# Fitting an antibody to a glyoxalase-like domain

The target is a glyoxalase-like domain protein from Actinomycetes.

Target sequence: MALKLTMIYQPVADLDRAVTFYRDTLGWDEAWRMGDTTAAFKIPDSEIEVMLDIPTDDPHGQSGFYEVADVDAYFAEKKDSVDFVVQPMDLPPIRYAAFKDPDGNVFRIYHSTDEAPEG

The binder is an antibody Fv, starting from: VH: QVQLVQSGAEVKKPGSSVKVSCKASGGTDVAVIYSWVRQAPGQGLEYLGEVDTVTDKTNYNKKFKGRVTITADKSTSTAYMELSSLRSEDTAVYYCARTDYIIHIISDPFAYWGQGTMVTVSS VL: DVVMTQSPLSLPVTLGQPASISCRSSQSLEVPFNFSVLNWFQQRPGQSPRRLIYKVSYRSSGVPDRFSGSGSGTDFTLKISRVEAEDVGVYYCMQDLQYPYTFGQGTKLEIK

Predicted complex (target, then binder):
């Protein structure tokens, strides 16, 4: 089952300072922002965004968000050979899990759960 | 199943302060934000601000600039909202609400609400 | 501040009939992962608010499936397919994209 990188997650200590760097020093376009906790920038000539987020108690640090067809199927296929630090869980609008490589680098995998009823 | 239980009703004089508590029970060990919302009699809901228990970062509605202080004590699972320099228009029911999150974009917003605390400001 | 505008503000409905409440934001509420940060709350008479729907269309646990949410960008709708007596109360939309978070004015649903 293929992994498709869609975002690079980067925790930052100070969002305004980080935004100034990406917007003014790098000259990248701001894609979107949520409150004063999260901002994203378009990577030039790429479909991938960098998502900047103030710290959480999630210990995983800088990582990629990878879309998969089915998080549970990927987990079932890989669980005996890959260290899943977060087992599949619901985080609407996504289903989410995370695993690490032998050096502790984290992959965040997800799929959309857009099957919720719509009115 | 998180339950939020707030402290009891208060009657205050103009110019004084009130501190309302909100104690959480149950739930999981995820990151937590406590938010405060008020409702004046016969009126709608109005956001006051919040505290992130992981970072201790606060955000306050600028309408209340300088009068609102929101804190949390992780050891007791209790959030507090203090409103100073009370005026008669601060008479309202004050609610706490809780958001659980993994990262800030991926959250369970305002999923749990306290029972409300009536604060009456009268001379 | 993001202004949230609800319509109608008063909604008398015959039992068993559908109801629809509109919420419009003064700016887009879109974020990644194909959702908007738009929530719906119900406040029954004398009770605390409770969340009905979050992220436009996701029902909270214990909310009947006669409640549904839809919309994107700046225009959002809460629908009740068949109004029941227990649905009497005030309904609020809220955005949690930009501080300060803001509510619509509320829509009072009544049985006529």

The target's site combines largely hydrophobic strand residues (M7, W32, M34, M51, F65, L91, I94) with loops carrying acidic D36 and D57 and the proline pair P92 and P93. Binder residues are labelled heavy or light, and numbering runs sequentially along each chain, without an antibody scheme. All structures and effects here come from computation, not experiment.

## The heavy loops and their light-chain neighbors

The first variant carries heavy I106F in CDR-H3, where the isoleucine rests against target F65, L91 and I94. The model predicts greatly improved binding, and the mutation is kept. Phenylalanine retains those partners and adds target P93, so its broad ring probably fills this hydrophobic patch more completely.

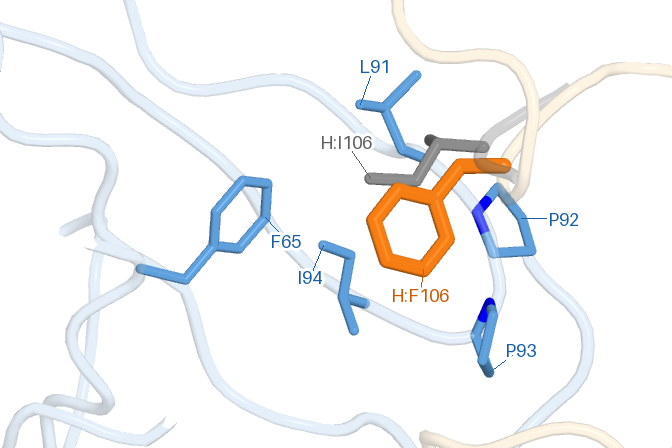
Heavy I106F among target F65, L91, P93 and I94, with the old side chain gray, the new one orange and target residues blue. The close-ups each come from a single predicted structure, whose polar contacts are dashed; some don't hold up in repeat predictions, and the text doesn't count them.

Heavy K57L comes with light L97A. The lysine forms a salt bridge with target D36, while the leucine touches target M34 and makes a backbone hydrogen bond to target G35. The model expects essentially unaltered binding, and neither is kept. The salt bridge and leucine packing disappear, but the backbone bond survives. A new hydrogen bond from heavy N59 to target D36 may compensate.

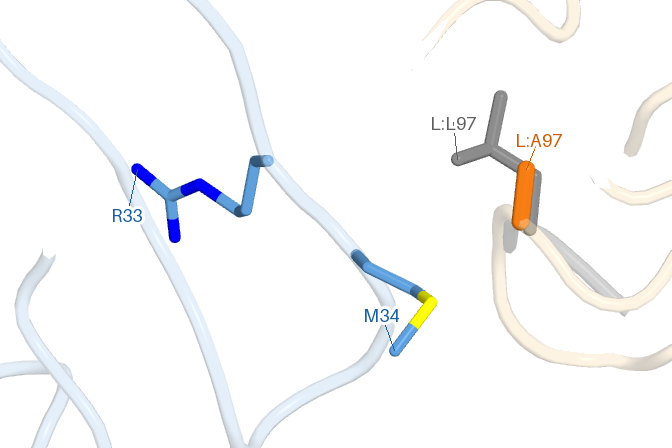
Light L97A beside target R33 and M34.

Heavy A31T is paired with light F33Y. The alanine grazes target D57, and the phenylalanine lies against target M7, F65 and Y110. This binder is predicted to grip far worse than the best design so far, and is dropped. The model cannot place it reliably, so contacts offer no explanation. Burying a tyrosine hydroxyl could be costly, but neither mutation is isolated.

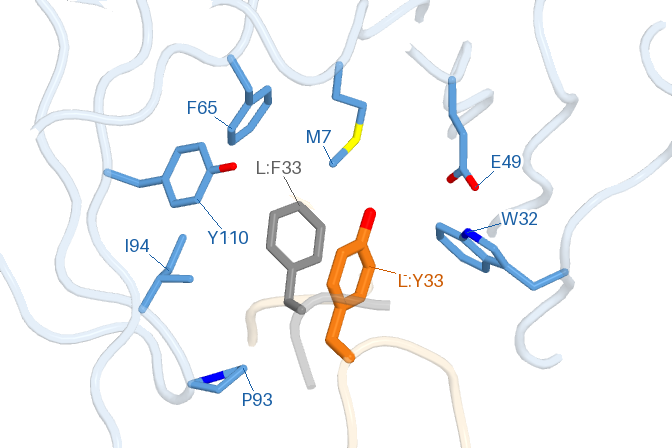
Light F33Y with target M7, W32, F65 and Y110.

Heavy A31E changes the same alanine near target D57, this time alone. The computed effect is neutral, and alanine stays. Glutamate hydrogen-bonds to the backbone of target D57 but brings like charges together, so gain and cost may cancel.

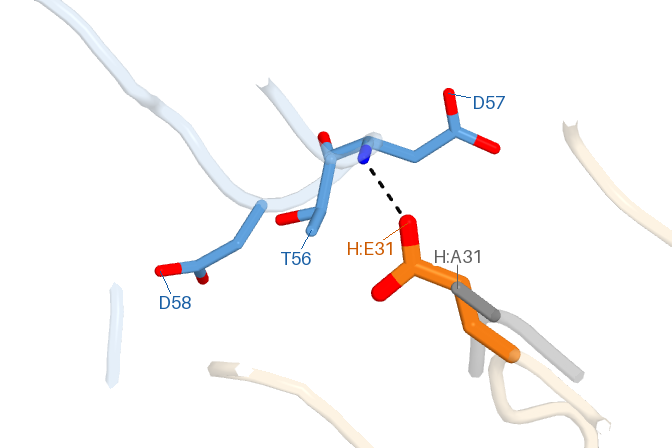
Heavy A31E near target T56, D57 and D58.

Heavy I102Y and heavy F106I replace an isoleucine touching target M89 and the ring against target F65, L91, P93 and I94. The prediction is strongly unfavorable, and both are discarded. Tyrosine adds contact with target L91, but heavy I106 loses target F65 and P93. Removing the ring is a plausible cause, given the first variant, though the tyrosine may contribute.

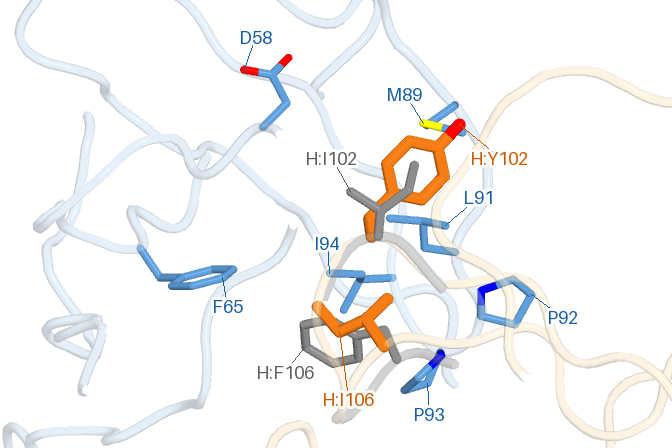
Heavy I102Y and F106I with target F65, M89, L91, P93 and I94.

## Around target M34, D36 and the proline pair

Heavy K57R and light Y99L alter the lysine paired with target D36 and a tyrosine lying on target G35 and D36. The model makes this a stronger binder than the best design so far, and both carry forward. Arginine keeps the salt bridge and reaches target I54, while leucine preserves the tyrosine's contacts. Target D36 also gains a hydrogen bond from heavy N59, though acidic heavy E50 now sits close by. Either mutation could account for the gain.

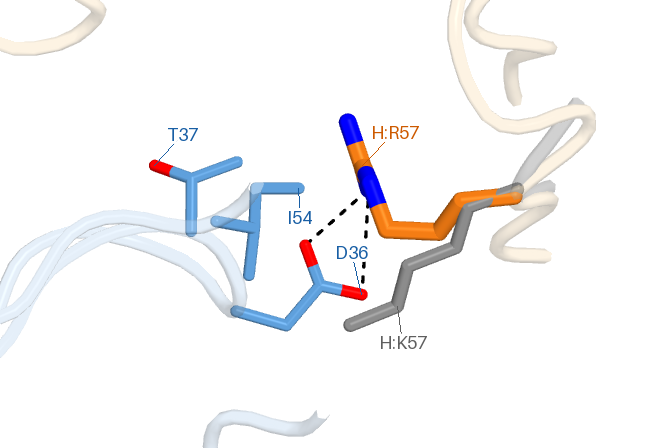
Heavy K57R beside target D36, T37 and I54.

Light Y58T replaces a CDR-L2 tyrosine that covers target P92 and P93 and hydrogen-bonds to target T113. Predicted binding is about the same, so tyrosine stays. Threonine retains only the contact with target P92, suggesting that the ring's other interactions add little overall.

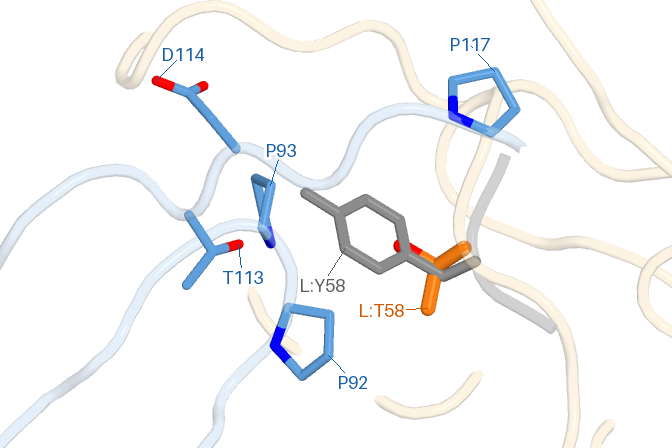
Light Y58T near target P92, P93 and T113.

Heavy I105W enlarges a residue nestled among target W32, M34 and M51. The model expects sharply diminished binding, and isoleucine is retained. Despite its size, tryptophan loses contact with target W32, and neighboring heavy H104 no longer packs against target D53. The indole is probably too bulky and displaces the loop.

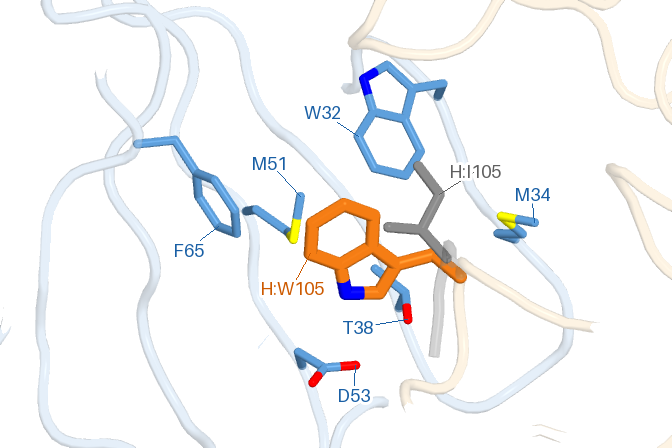
Heavy I105W among target W32, M34, M51 and D53.

Light E30V and light V37M both lie in CDR-L1. The glutamate has no lasting target contact, and the valine only brushes target M34. This binder is predicted to grip better, and both mutations are kept. Methionine settles against target M34, while light V30 still has no stable partner. Methionine's longer reach is a plausible reason, but the mutations are not tested separately.

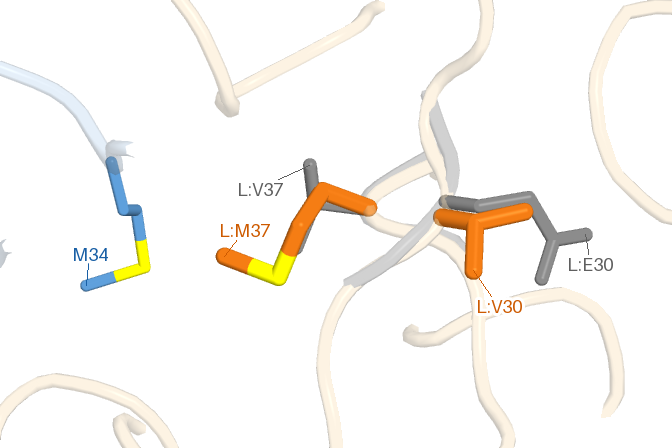
Light V37M and E30V with target M34.

## CDR-H3 and the surrounding rim

Heavy I102T puts a small polar residue where isoleucine touches target M89. The modelled effect is neutral, and the mutation is not kept. That packing gives way to a backbone hydrogen bond with target T56, apparently an even trade.

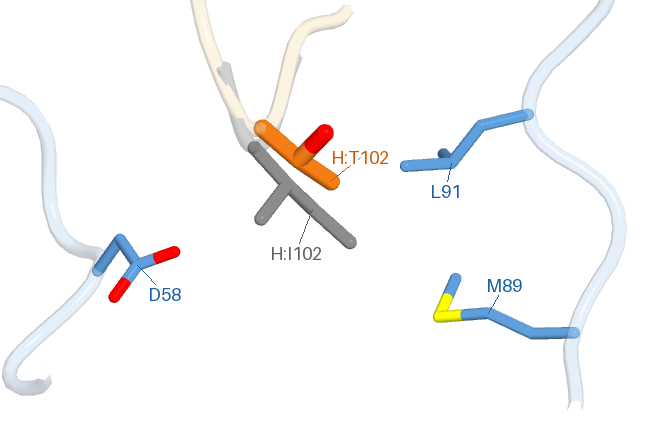
Heavy I102T near target D58, M89 and L91.

Heavy F106L and light L99P change the ring on the hydrophobic patch and the leucine on target G35 and D36. The prediction is unfavorable, so neither carries forward. Heavy L106 misses target P93, and light P99 loses target D36. Either loss could matter, as could proline's constraint on the backbone.

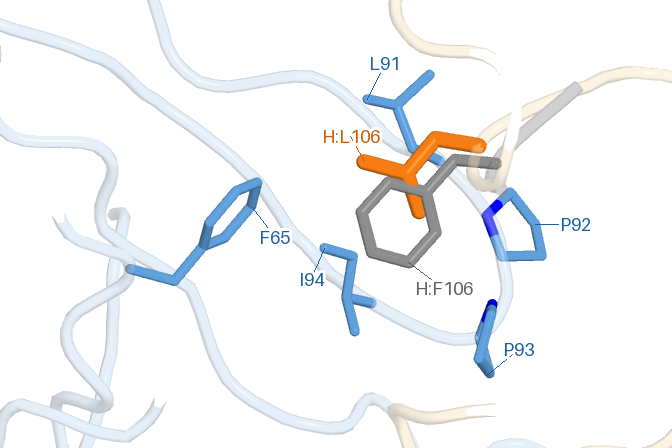
Heavy F106L among target F65, L91, P93 and I94.

Light F35Y and light Y58L change rings that both touch target P93. The tyrosine also meets target P92 and E115 and hydrogen-bonds to target T113 and D114. In the model, this variant binds much like the best design so far, which stands. Light Y35 keeps its proline contact, while light L58 touches only target P92. Again, the ring at light 58 appears dispensable.

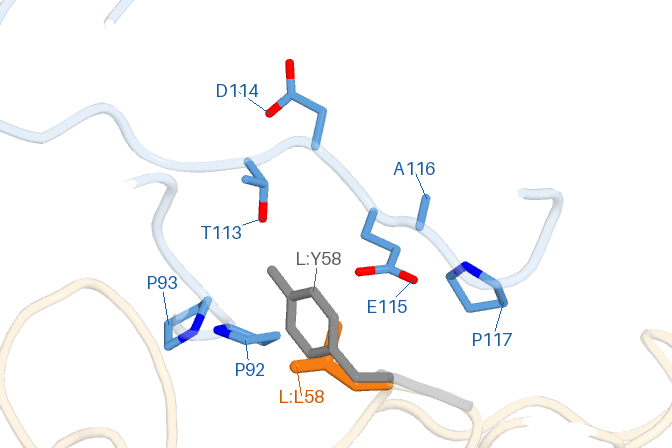
Light Y58L beside target P92, P93, T113, D114 and E115.

Heavy R57N and heavy H104A replace the arginine bridging to target D36 and a histidine lying against target T37, D53 and I54. The model predicts impaired binding, and both are dropped. Asparagine finds no stable partner, and alanine only skims the surface. Since an earlier variant tolerates losing the salt bridge, the histidine may be the larger loss, though this pair cannot prove it.

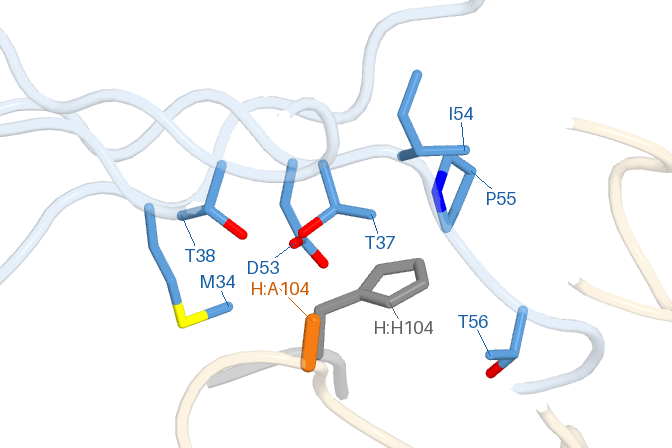
Heavy H104A near target T37, T38, D53 and I54.

Heavy F106M accompanies light S57N. The phenylalanine occupies its patch beside target P93, and the serine hydrogen-bonds to the backbone of target E115. Binding is expected to diminish, and neither is kept. Asparagine loses the hydrogen bond, and methionine, like isoleucine and leucine, misses target P93. This fits a preference for a ring, although the effects are not separated.

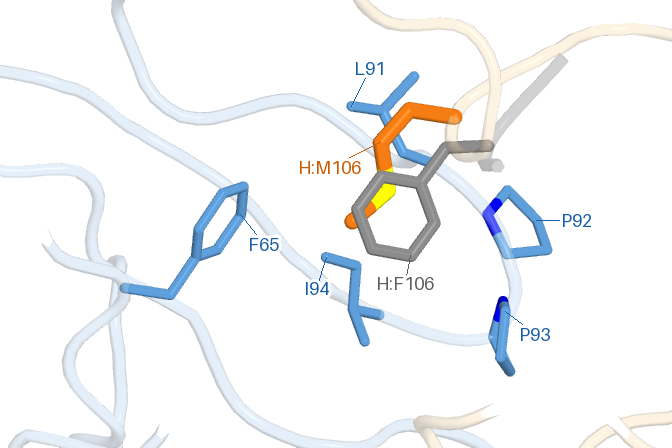
Heavy F106M among target F65, L91, P93 and I94.

## Beside target W32 and T56

Light P32G removes a proline that rests on target M7 and W32. This binder is predicted to grip better, and glycine is kept. Glycine itself hardly reaches target W32, but light V31 now packs there and light F33 gains target M51. A more flexible backbone probably lets these neighbors settle closer.

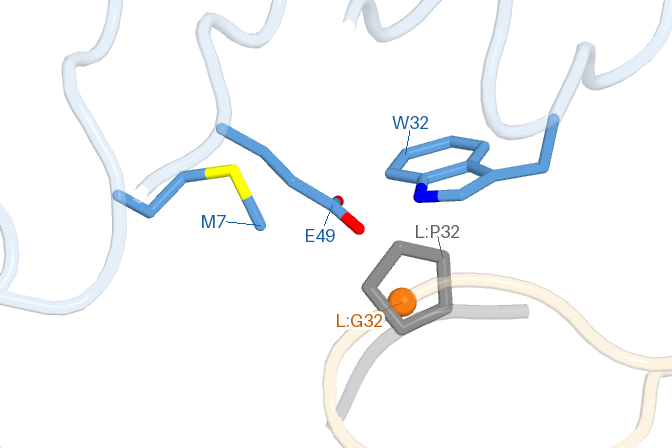
Light P32G near target M7, W32 and E49.

Heavy V54S replaces a CDR-H2 valine that leans on target T56. The computed effect is neutral, and valine stays. Serine makes only glancing contact, while heavy H104 exchanges its hydrogen bond to target D53 for one to the backbone of target I54. The valine's packing seems to contribute little.

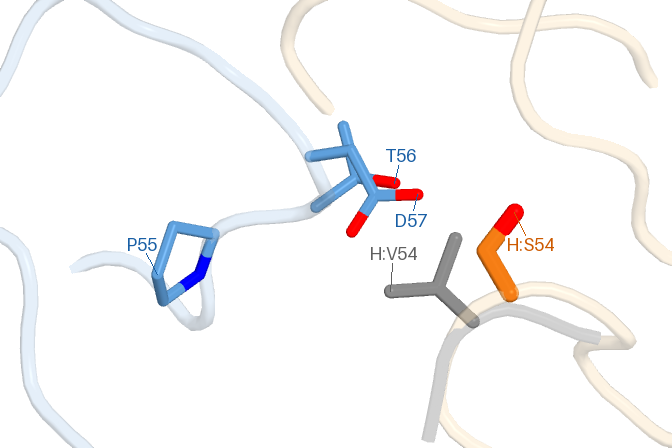
Heavy V54S beside target P55, T56 and D57.

## The whole interface

The best design overall carries heavy K57R and I106F with light E30V, P32G, V37M and Y99L. It is predicted to bind far better than the start, and its interface is modelled with confidence.

Final sequence: VH: QVQLVQSGAEVKKPGSSVKVSCKASGGTDVAVIYSWVRQAPGQGLEYLGEVDTVTDRTNYNKKFKGRVTITADKSTSTAYMELSSLRSEDTAVYYCARTDYIIHIFSDPFAYWGQGTMVTVSS VL: DVVMTQSPLSLPVTLGQPASISCRSSQSLVVGFNFSMLNWFQQRPGQSPRRLIYKVSYRSSGVPDRFSGSGSGTDFTLKISRVEAEDVGVYYCMQDLQLPYTFGQGTKLEIK

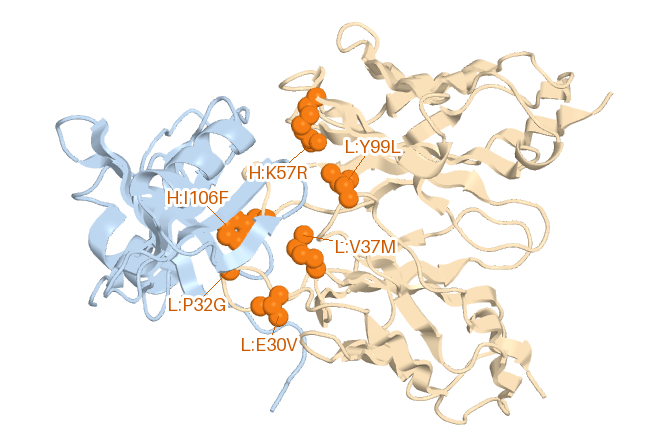
The final complex, with the target pale blue, the binder pale orange and side chains that differ from the start as orange spheres.

The predictions favor a closely fitted hydrophobic center: phenylalanine at heavy 106 spanning target F65 to P93, and compact isoleucine at heavy 105 among target W32, M34 and M51. They also favor flexible glycine at light 32. Paired mutations give less direct support for histidine at heavy 104, phenylalanine at light 33, light M37 together with light V30, and heavy R57 with light L99 around target D36.

Heavy 31, 54 and 102 and light 58 each tolerate a substitution without predicted gain. The changes to avoid are tryptophan at heavy 105 and non-aromatic residues at heavy 106 and, more tentatively, trimming heavy H104 or adding a hydroxyl to light F33.